# Side chains at an antibody interface with signal peptidase I

The target is signal peptidase I from Hazenella coriacea.

Target sequence: MSPNLDDGEIVVMKKAQGVERGEIIFFRSENYNYIKRVIGLPGDRLDLKGGRVYLNGSLLEERYLGQLDQIEIESIHVPKDHLFVLGDDRLNSIDSRHFGFIPIKNVEGIILQ

Starting antibody Fv, numbered sequentially along each chain: VH: QVQLVQSGAEVKKPGSSVKVSCKASGGTFSSKRLSWVRQAPGQGLEWMGWIILTSGAPNYAQKFQGRVIITADESSNTAYMELNSLKSEDTAVYYCAKYASPSFIGGQATGTLSLDIWGQGTMVTVSS VL: DIVLTQTPLSLPVSLGDQASISCRSSQSLEHFFGISFLHWYLQKPGQSPKLLIYKASNRDSGVPDRFSGSGSGTDFTLKISRVEAEDLGVYFCSQTDHKYRVTFGAGTKLELK

The predicted pose of the binder on its target:
């Protein structure tokens, strides 16, 4: 019997294995579960222009995106031990643009795709 | 600053429909999301749904599902709210309101998800 | 469905009084970092609602410091330290959920005795 697994199957891993840019992470509050993509690592400079991410001045290739908002945010400096995260559905996501940087210690797992 | 300008007051008979427009102009409107909110005379605010102007994708409050149609014309930066099968209880002022654009200032997230700019309102009176 | 219950529904005051308005949510509104997307609006007679307080405790631009918001989770309070004539009208609390859907409290009418 083959597993009936699609893109919706989530394997949760502890963050002790480290976190890399572009990975999809799981973290939570008391009331909500969050699944977001890591866009910024400690020390990164980010700018959002027309909804596109510029990492240290260079356009980040984001093949996972659909339609974008026209958000303009400059001079995001990711602090030590923190991440900047965005949802792939940019128009509907509530993410670091609303609640700020995510401490790496709060990452509970990395979602395998 | 962004301004939301709505169409004028309407008087309607029961069983008919009304379509109210809301045009966004001026300033930078990066979120592109608008809500429709109504207020019956002497009553509170009631959320009806939202739309994203660029995608034309709406989301409706359960109470209005099946009666409300929210649409957008991206080229004119205009949203429309159509309410069908009108009843006297639908007599209200109808507002459009925009969601605040997310931002990041001084290392702090400033995205609020609040309705920060409101249209002037459109009175819709349903009477026999 | 989230229900916001405001108390009192009518608040008669004299100018110069302190005023306090409660908003209780049927469910916790708390997101990561203790952030609640709970907002306060004032609707003056004959006008559209105007944002006063966002994310429970932050004053919108141009809102006088006699207005303060507090609370988290399920219980939220708006206080006016010294009521002025321009503060009269109806106050609404509101929440926005993770799908941008909005709920309003029933409103509190601040009016002269």
């Amino acid at each position: 019997m083959s597993p009936n697994l699609d893109d919706g199957e989530i394997v949760v891993m502890k963050k002790a294995q480290g976190v890399e840019r572009g990975e999809i992470i799981f973290f939570r509050s008391e009331n909500y579960n969050y699944i977001k993509r890591v866009i910024g690592l400690p020390g990164d400079r980010l700018d959002l222009k027309g909804g596109r991410v510029y990492l240290n001045g260079s356009l980040l290739e984001e093949r996972y995106l659909g339609q974008l908002d026209q958000i303009e945010i400059e001079s995001i400096h990711v602090p030590k031990d923190h991440l900047f995260v965005l949802g792939d559905d940019r128009l509907n996501s509530i993410d670091s643009r609303h609640f700020g940087f995510i401490p790496i210690k709060n990452v509970e797992g990395i979602i395998l795709q | 600053q962004v301004q939301l300008v709505q169409s004028g007051a309407e008087v309607k008979k029961p069983g008919s429909s009304v379509k109210v427009s809301c045009k966004a102009s001026g300033g930078t409107f990066s979120s592109k999301r608008l809500s429709w909110v109504r207020q019956a005379p002497g009553q509170g605010l009631e959320w009806m749904g939202w739309i994203i102007l660029t995608s034309g994708a709406p989301n409706y409050a359960q109470k209005f599902q099946g009666r409300v149609i929210i649409t957008a014309d991206e080229s004119s930066n205009t949203a429309y709210m159509e309410l069908n099968s009108l009843k006297s209880e639908d007599t209200a002022v109808y507002y459009c309101a925009k969601y605040a654009s997310p931002s990041f200032i001084g290392g702090q997230a400033t995205g609020t998800l609040s309705l920060d700019i409101w249209g002037q309102g459109t009175m819709v009176t349903v009477s026999s | 469905d989230i229900v916001l219950t405001q108390t009192p529904l009518s608040l008669p005051v004299s100018l110069g009084d302190q005023a306090s308005i409660s908003c209780r949510s049927s469910q916790s509104l708390e997101h990561f970092f203790g952030i609640s997307f709970l907002h306060w609006y004032l609707q003056k007679p004959g006008q559209s609602p105007k944002l006063l307080i966002y994310k429970a405790s932050n004053r919108d631009s141009g809102v006088p410091d006699r207005f303060s918001g507090s609370g988290s989770g399920t219980d939220f309070t708006l206080k006016i330290s010294r009521v002025e004539a321009e503060d009269l009208g109806v106050y609404f609390c509101s929440q926005t959920d993770h799908k941008y859907r909005v709920t309003f409290g029933a409103g509190t009418k601040l009016e002269l005795k």

All structures and effects described here are computed predictions, untested by experiment.

## The CDR-H3 and CDR-L1 loops

In trial 1, VH S103P is predicted to diminish binding sharply. The serine only grazes target I73 and R97, and the variant cannot be placed reliably on the target. Proline may restrict the backbone in a way this part of CDR-H3 cannot accommodate. The starting design remains the template, the best design so far, on which each trial builds.

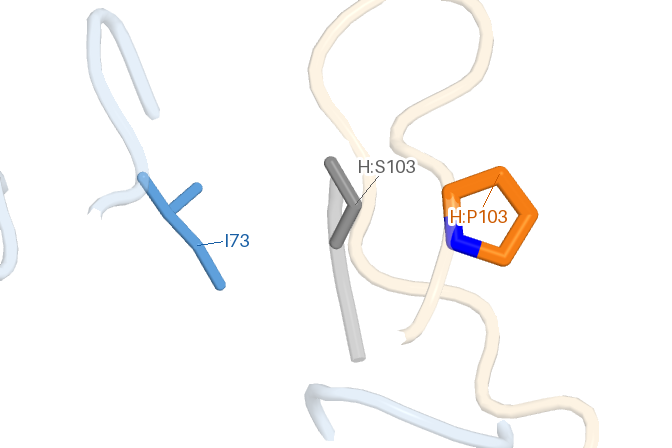
VH S103P is laid onto the template's pose near target I73, with the old side chain gray, the new one orange and the target blue. Throughout, dashed lines are the polar contacts of just the one model drawn; the text counts only contacts that most of the models share.

Trial 2, VL H31N, ranks worse and is dropped. Histidine lies against target Y32 and hydrogen-bonds to target Y34, whereas asparagine only brushes target Y34 and F99. The smaller amide seems unable to replace a ring that both packs and bonds.

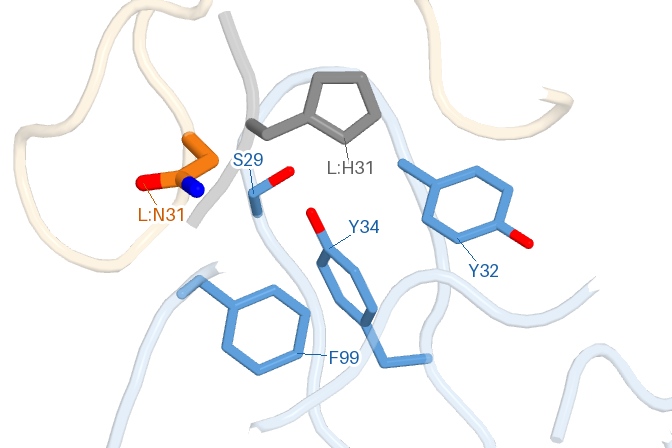
VL H31N is shown with target S29, Y32, Y34 and F99.

Trial 3 combines VH R33Y, VL F32W and VL D97L, leaving predicted affinity about the same and the template unchanged. VH Y33 trades arginine's hydrogen bonds with target L91 and N92 for bonds with target D69 and Q70. VL W32 covers much the same largely hydrophobic patch as phenylalanine but loses target Y34. VL position 97 skims target I94 either way. Gains and losses may cancel.

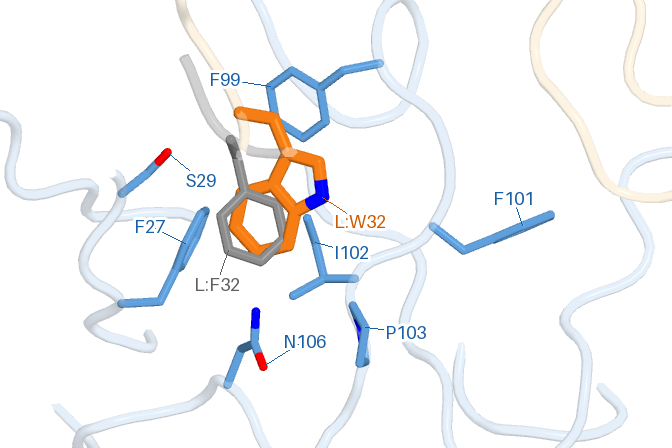
VL F32W appears among target F27, S29, F99, I102, P103 and N106.

## Around CDR-H1 and CDR-H3

Trial 4 pairs VH S31N with VH S101P and is predicted to boost binding, so both enter the template. Neither serine has a steady target contact. VH N31 now lightly touches target D69 and I71, and VH P101 just reaches target I71. Longer reach or a stiffer loop could help, but the effects cannot be separated.

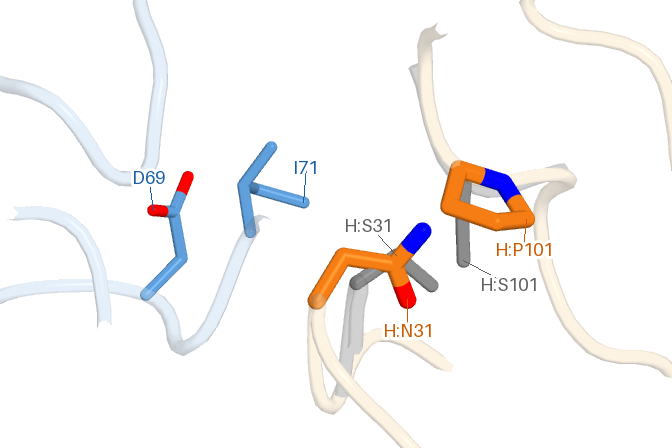
VH S31N and VH S101P are shown beside target D69 and I71.

Trial 5, VH T112S, gives a far poorer predicted binder and is discarded. The threonine has no steady target contact and the variant has no dependable pose, so contacts do not explain the result. Threonine's branched side chain may support the shape of CDR-H3.

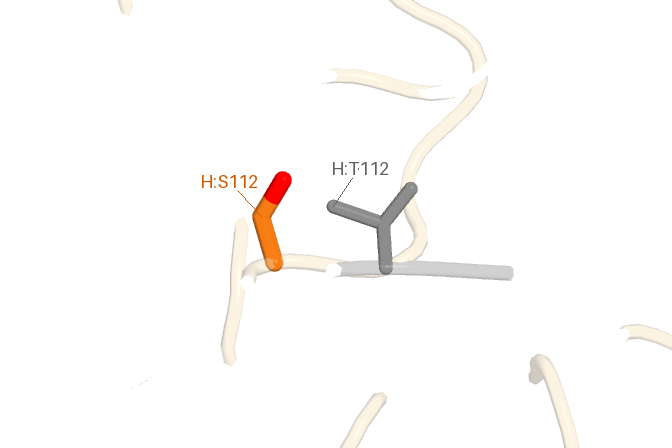
VH T112S is shown with no target residue close enough to draw.

With VH R33S, G107A and G111T, trial 6 ranks far worse, and the template stands. Beforehand, VH R33 hydrogen-bonds to target L91 and N92, VH G107 grazes target F101, and VH G111 shares a backbone hydrogen bond with target R97. The variant's placement is uncertain. Shortening the arginine or constraining either glycine position could be responsible.

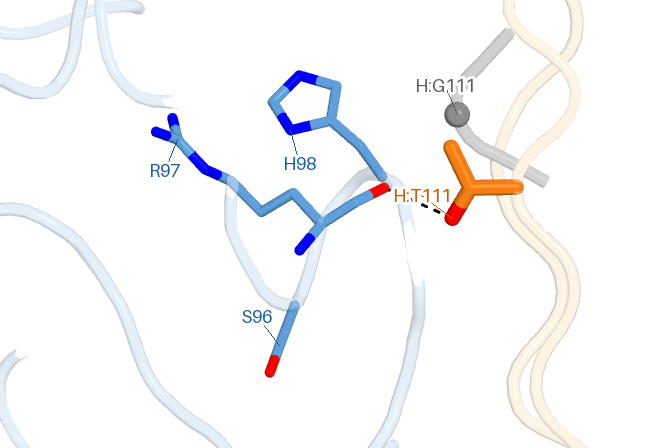
VH G111T is shown near target S96, R97 and H98.

## The surface around target F99 and F101

Trial 7 introduces VH F29L, VH T54S and VL F33N, and predicted affinity is higher. All three join the template. VL F33 rests against target F99, F101 and P103, whereas asparagine hydrogen-bonds to the backbone of target F99 and F101. Even hydrophobic residues offer polar backbone groups to a well-placed amide. VH S54 turns a light touch on target Q67 into a hydrogen bond, while VH position 29 still makes no steady contact. The new bonds plausibly help, though no substitution is tested alone.

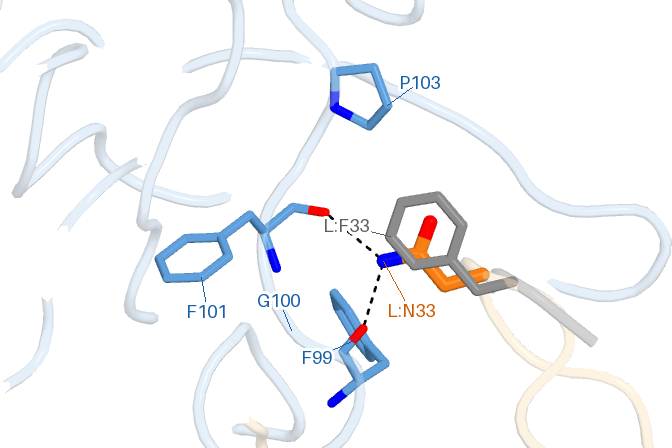
VL F33N appears with target F99, G100, F101 and P103.

In trial 8, VH R33L with VH F104V is predicted to diminish binding greatly, and neither is kept. Leucine cannot make arginine's hydrogen bonds to target L91 and N92. Phenylalanine spans target I73, I76, F84 and F101, of which valine retains only I73, probably leaving this hydrophobic pocket underfilled.

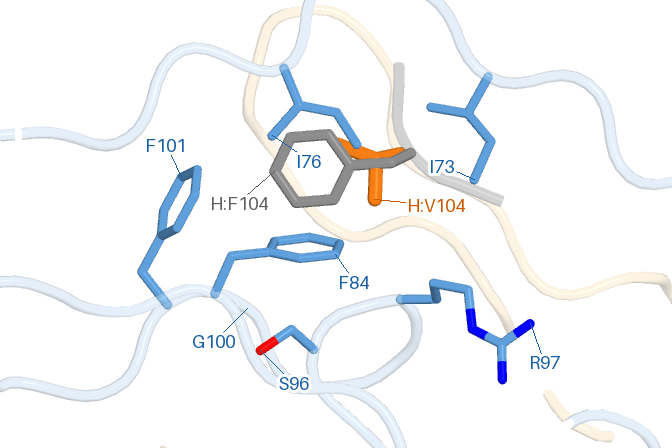
VH F104V is shown among target I73, I76, F84 and F101.

Trial 9, VH N31W with VH A109H, ranks worse and is set aside. Tryptophan lies against target D69 and I71 but gives up the hydrogen bond that VH N31 now makes to the target L68 backbone. Alanine fits against target R97, H98 and F99, where histidine makes only glancing contacts, perhaps because it is too bulky to settle in.

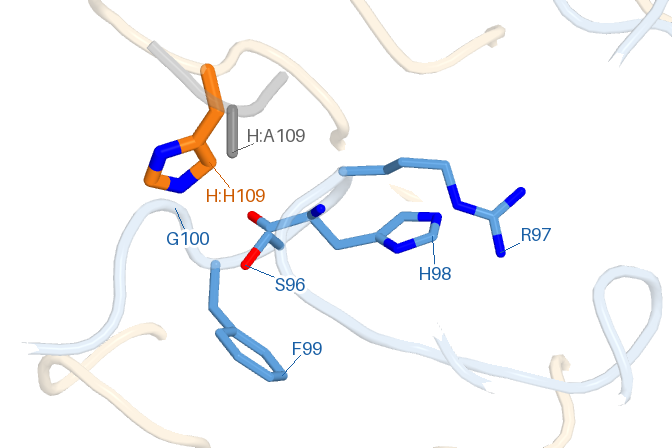
VH A109H is shown beside target S96 through G100.

Trial 10, VL I35Y, ranks about level with the template, which keeps isoleucine. Both side chains rest on target F99, so the ring and hydroxyl appear to add little.

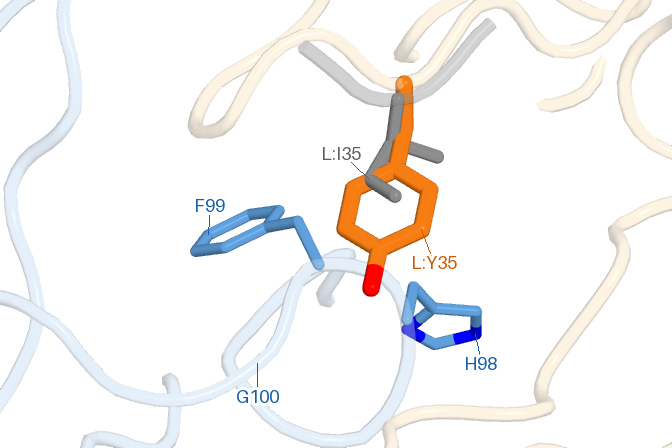
VL I35Y appears next to target H98, F99 and G100.

Trial 11 combines VH S54R, VH F104H and VL Y100N, and predicted affinity is much lower. VH R54 loses the hydrogen bond to target Q67, and the more polar VH H104 scarcely engages the hydrophobic pocket. VL N100 forfeits tyrosine's packing against target N92 and I94 and its bond to the target S93 backbone. The pose shifts, possibly because several anchors weaken together. The template is unchanged.

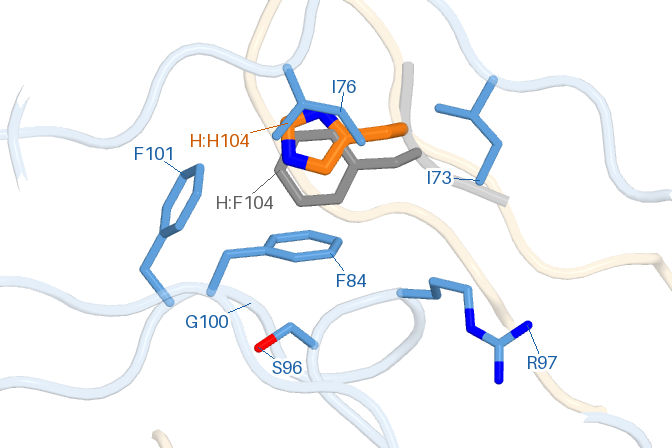
VH F104H is shown with target I73, I76, F84 and F101.

## The VH loops and neighbouring CDR-L1

Trial 12, VH G107S, yields a better predicted binder and becomes the template. Both residues merely brush target F101, so contacts offer no explanation. Serine may steady CDR-H3 by reducing backbone freedom.

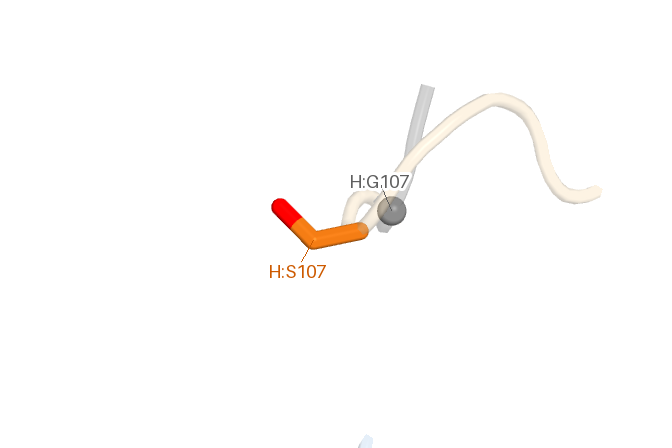
VH G107S is shown without target residues, none being near enough to draw.

In trial 13, VH N31S, I52V and T112V together rank worse and are not retained. VH S31 loses the bond to the target L68 backbone, and VH V112 loses a faint contact with target H98. VH V52 keeps target L91 and adds target D69. Elsewhere, the hydrogen bonds from VH R33 to target N92 and from VH G111 to target R97 disappear. The new packing apparently fails to offset these losses.

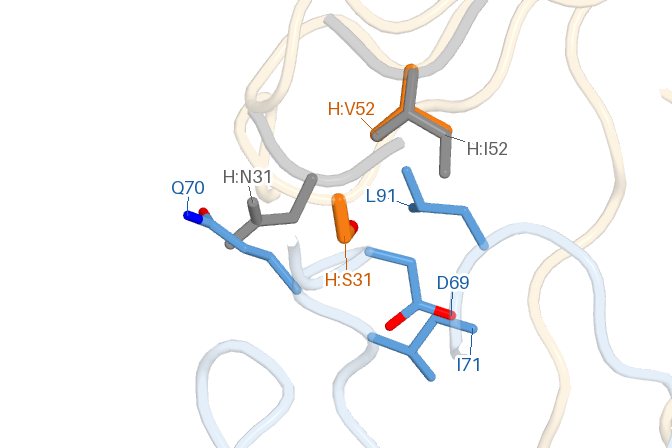
VH N31S and VH I52V appear near target D69, Q70, I71 and L91, with the old binder laid onto the new pose.

Trial 14, VH P102Q, is predicted to diminish binding steeply, so proline stays. Both residues sit against target I71, R97 and H98, leaving the drop unexplained by contacts. Proline's ring may hold the loop in a suitable shape.

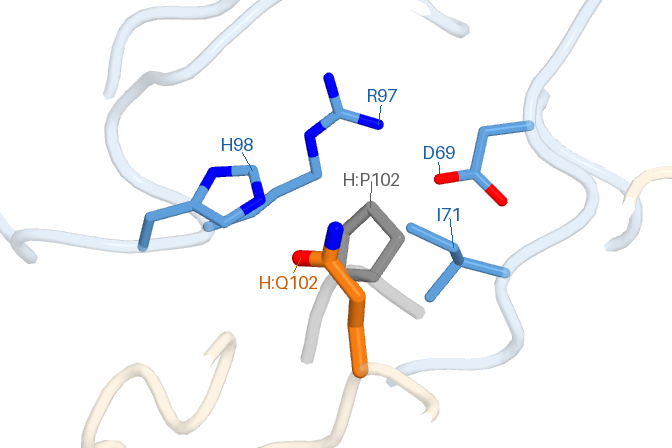
VH P102Q is shown among target D69, I71, R97 and H98.

Trial 15 restores starting residues through VH N31S, VH S107G and VL N33F, and ranks far worse, leaving the template in place. The hydrogen bonds to the backbone of target L68, F99 and F101 vanish, and VL F33 leans on target P103 instead. VH position 107 still grazes target F101. The result agrees with trials 4, 7 and 12 without revealing each reversal's share.

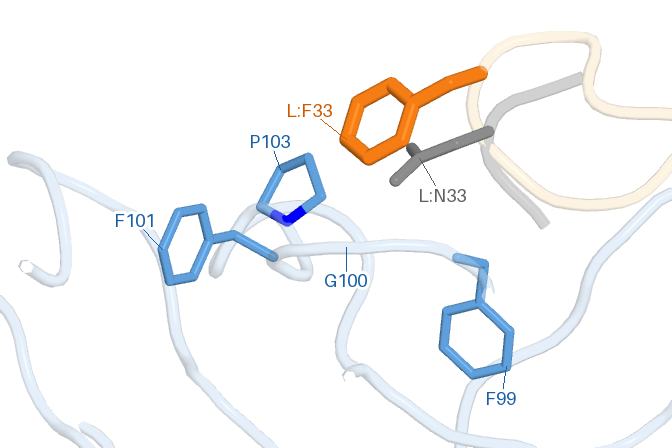
VL N33F is shown beside target F99, G100, F101 and P103.

## The whole interface

The best design is the template from trial 12, carrying VH F29L, S31N, T54S, S101P and G107S, plus VL F33N. It ranks far better than the start, and its interface is predicted with confidence.

Final sequence: VH: QVQLVQSGAEVKKPGSSVKVSCKASGGTLSNKRLSWVRQAPGQGLEWMGWIILSSGAPNYAQKFQGRVIITADESSNTAYMELNSLKSEDTAVYYCAKYAPPSFIGSQATGTLSLDIWGQGTMVTVSS VL: DIVLTQTPLSLPVSLGDQASISCRSSQSLEHFNGISFLHWYLQKPGQSPKLLIYKASNRDSGVPDRFSGSGSGTDFTLKISRVEAEDLGVYFCSQTDHKYRVTFGAGTKLELK

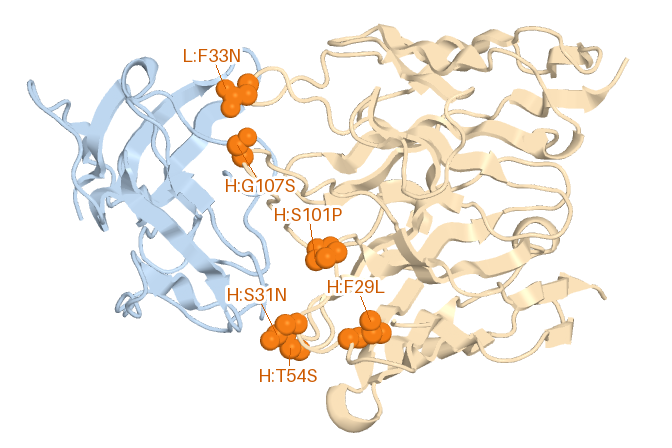
The final complex shows the target in pale blue and the binder in pale orange, with substituted side chains as orange spheres.

The predictions favor aromatic side chains on the target's hydrophobic patches: VH F104 against target I73, I76, F84 and F101, VL F32 against target F27, I102 and P103, and VL Y100 against target I94. VH L113 and VL F37 also cover target I94 and H98, though neither is varied. Tyrosine at VL 35 is tolerated without predicted gain.

Around this packing, the favored designs use asparagines at VH 31 and VL 33 to bond to the target backbone, and histidine at VL 31 to engage target Y32 and Y34. VH R33 supplies further hydrogen bonds, although tyrosine is tolerated there in one combination. Within CDR-H3, single substitutions support proline at VH 102, serine at VH 107 and threonine at VH 112.

The predictions argue against proline at VH 103 and, less certainly because the evidence comes from combined substitutions, against small or polar residues at VH 104, bulk at VH 109 and short side chains at VH 33. A CDR-H3 position with little target contact should not be assumed free to change.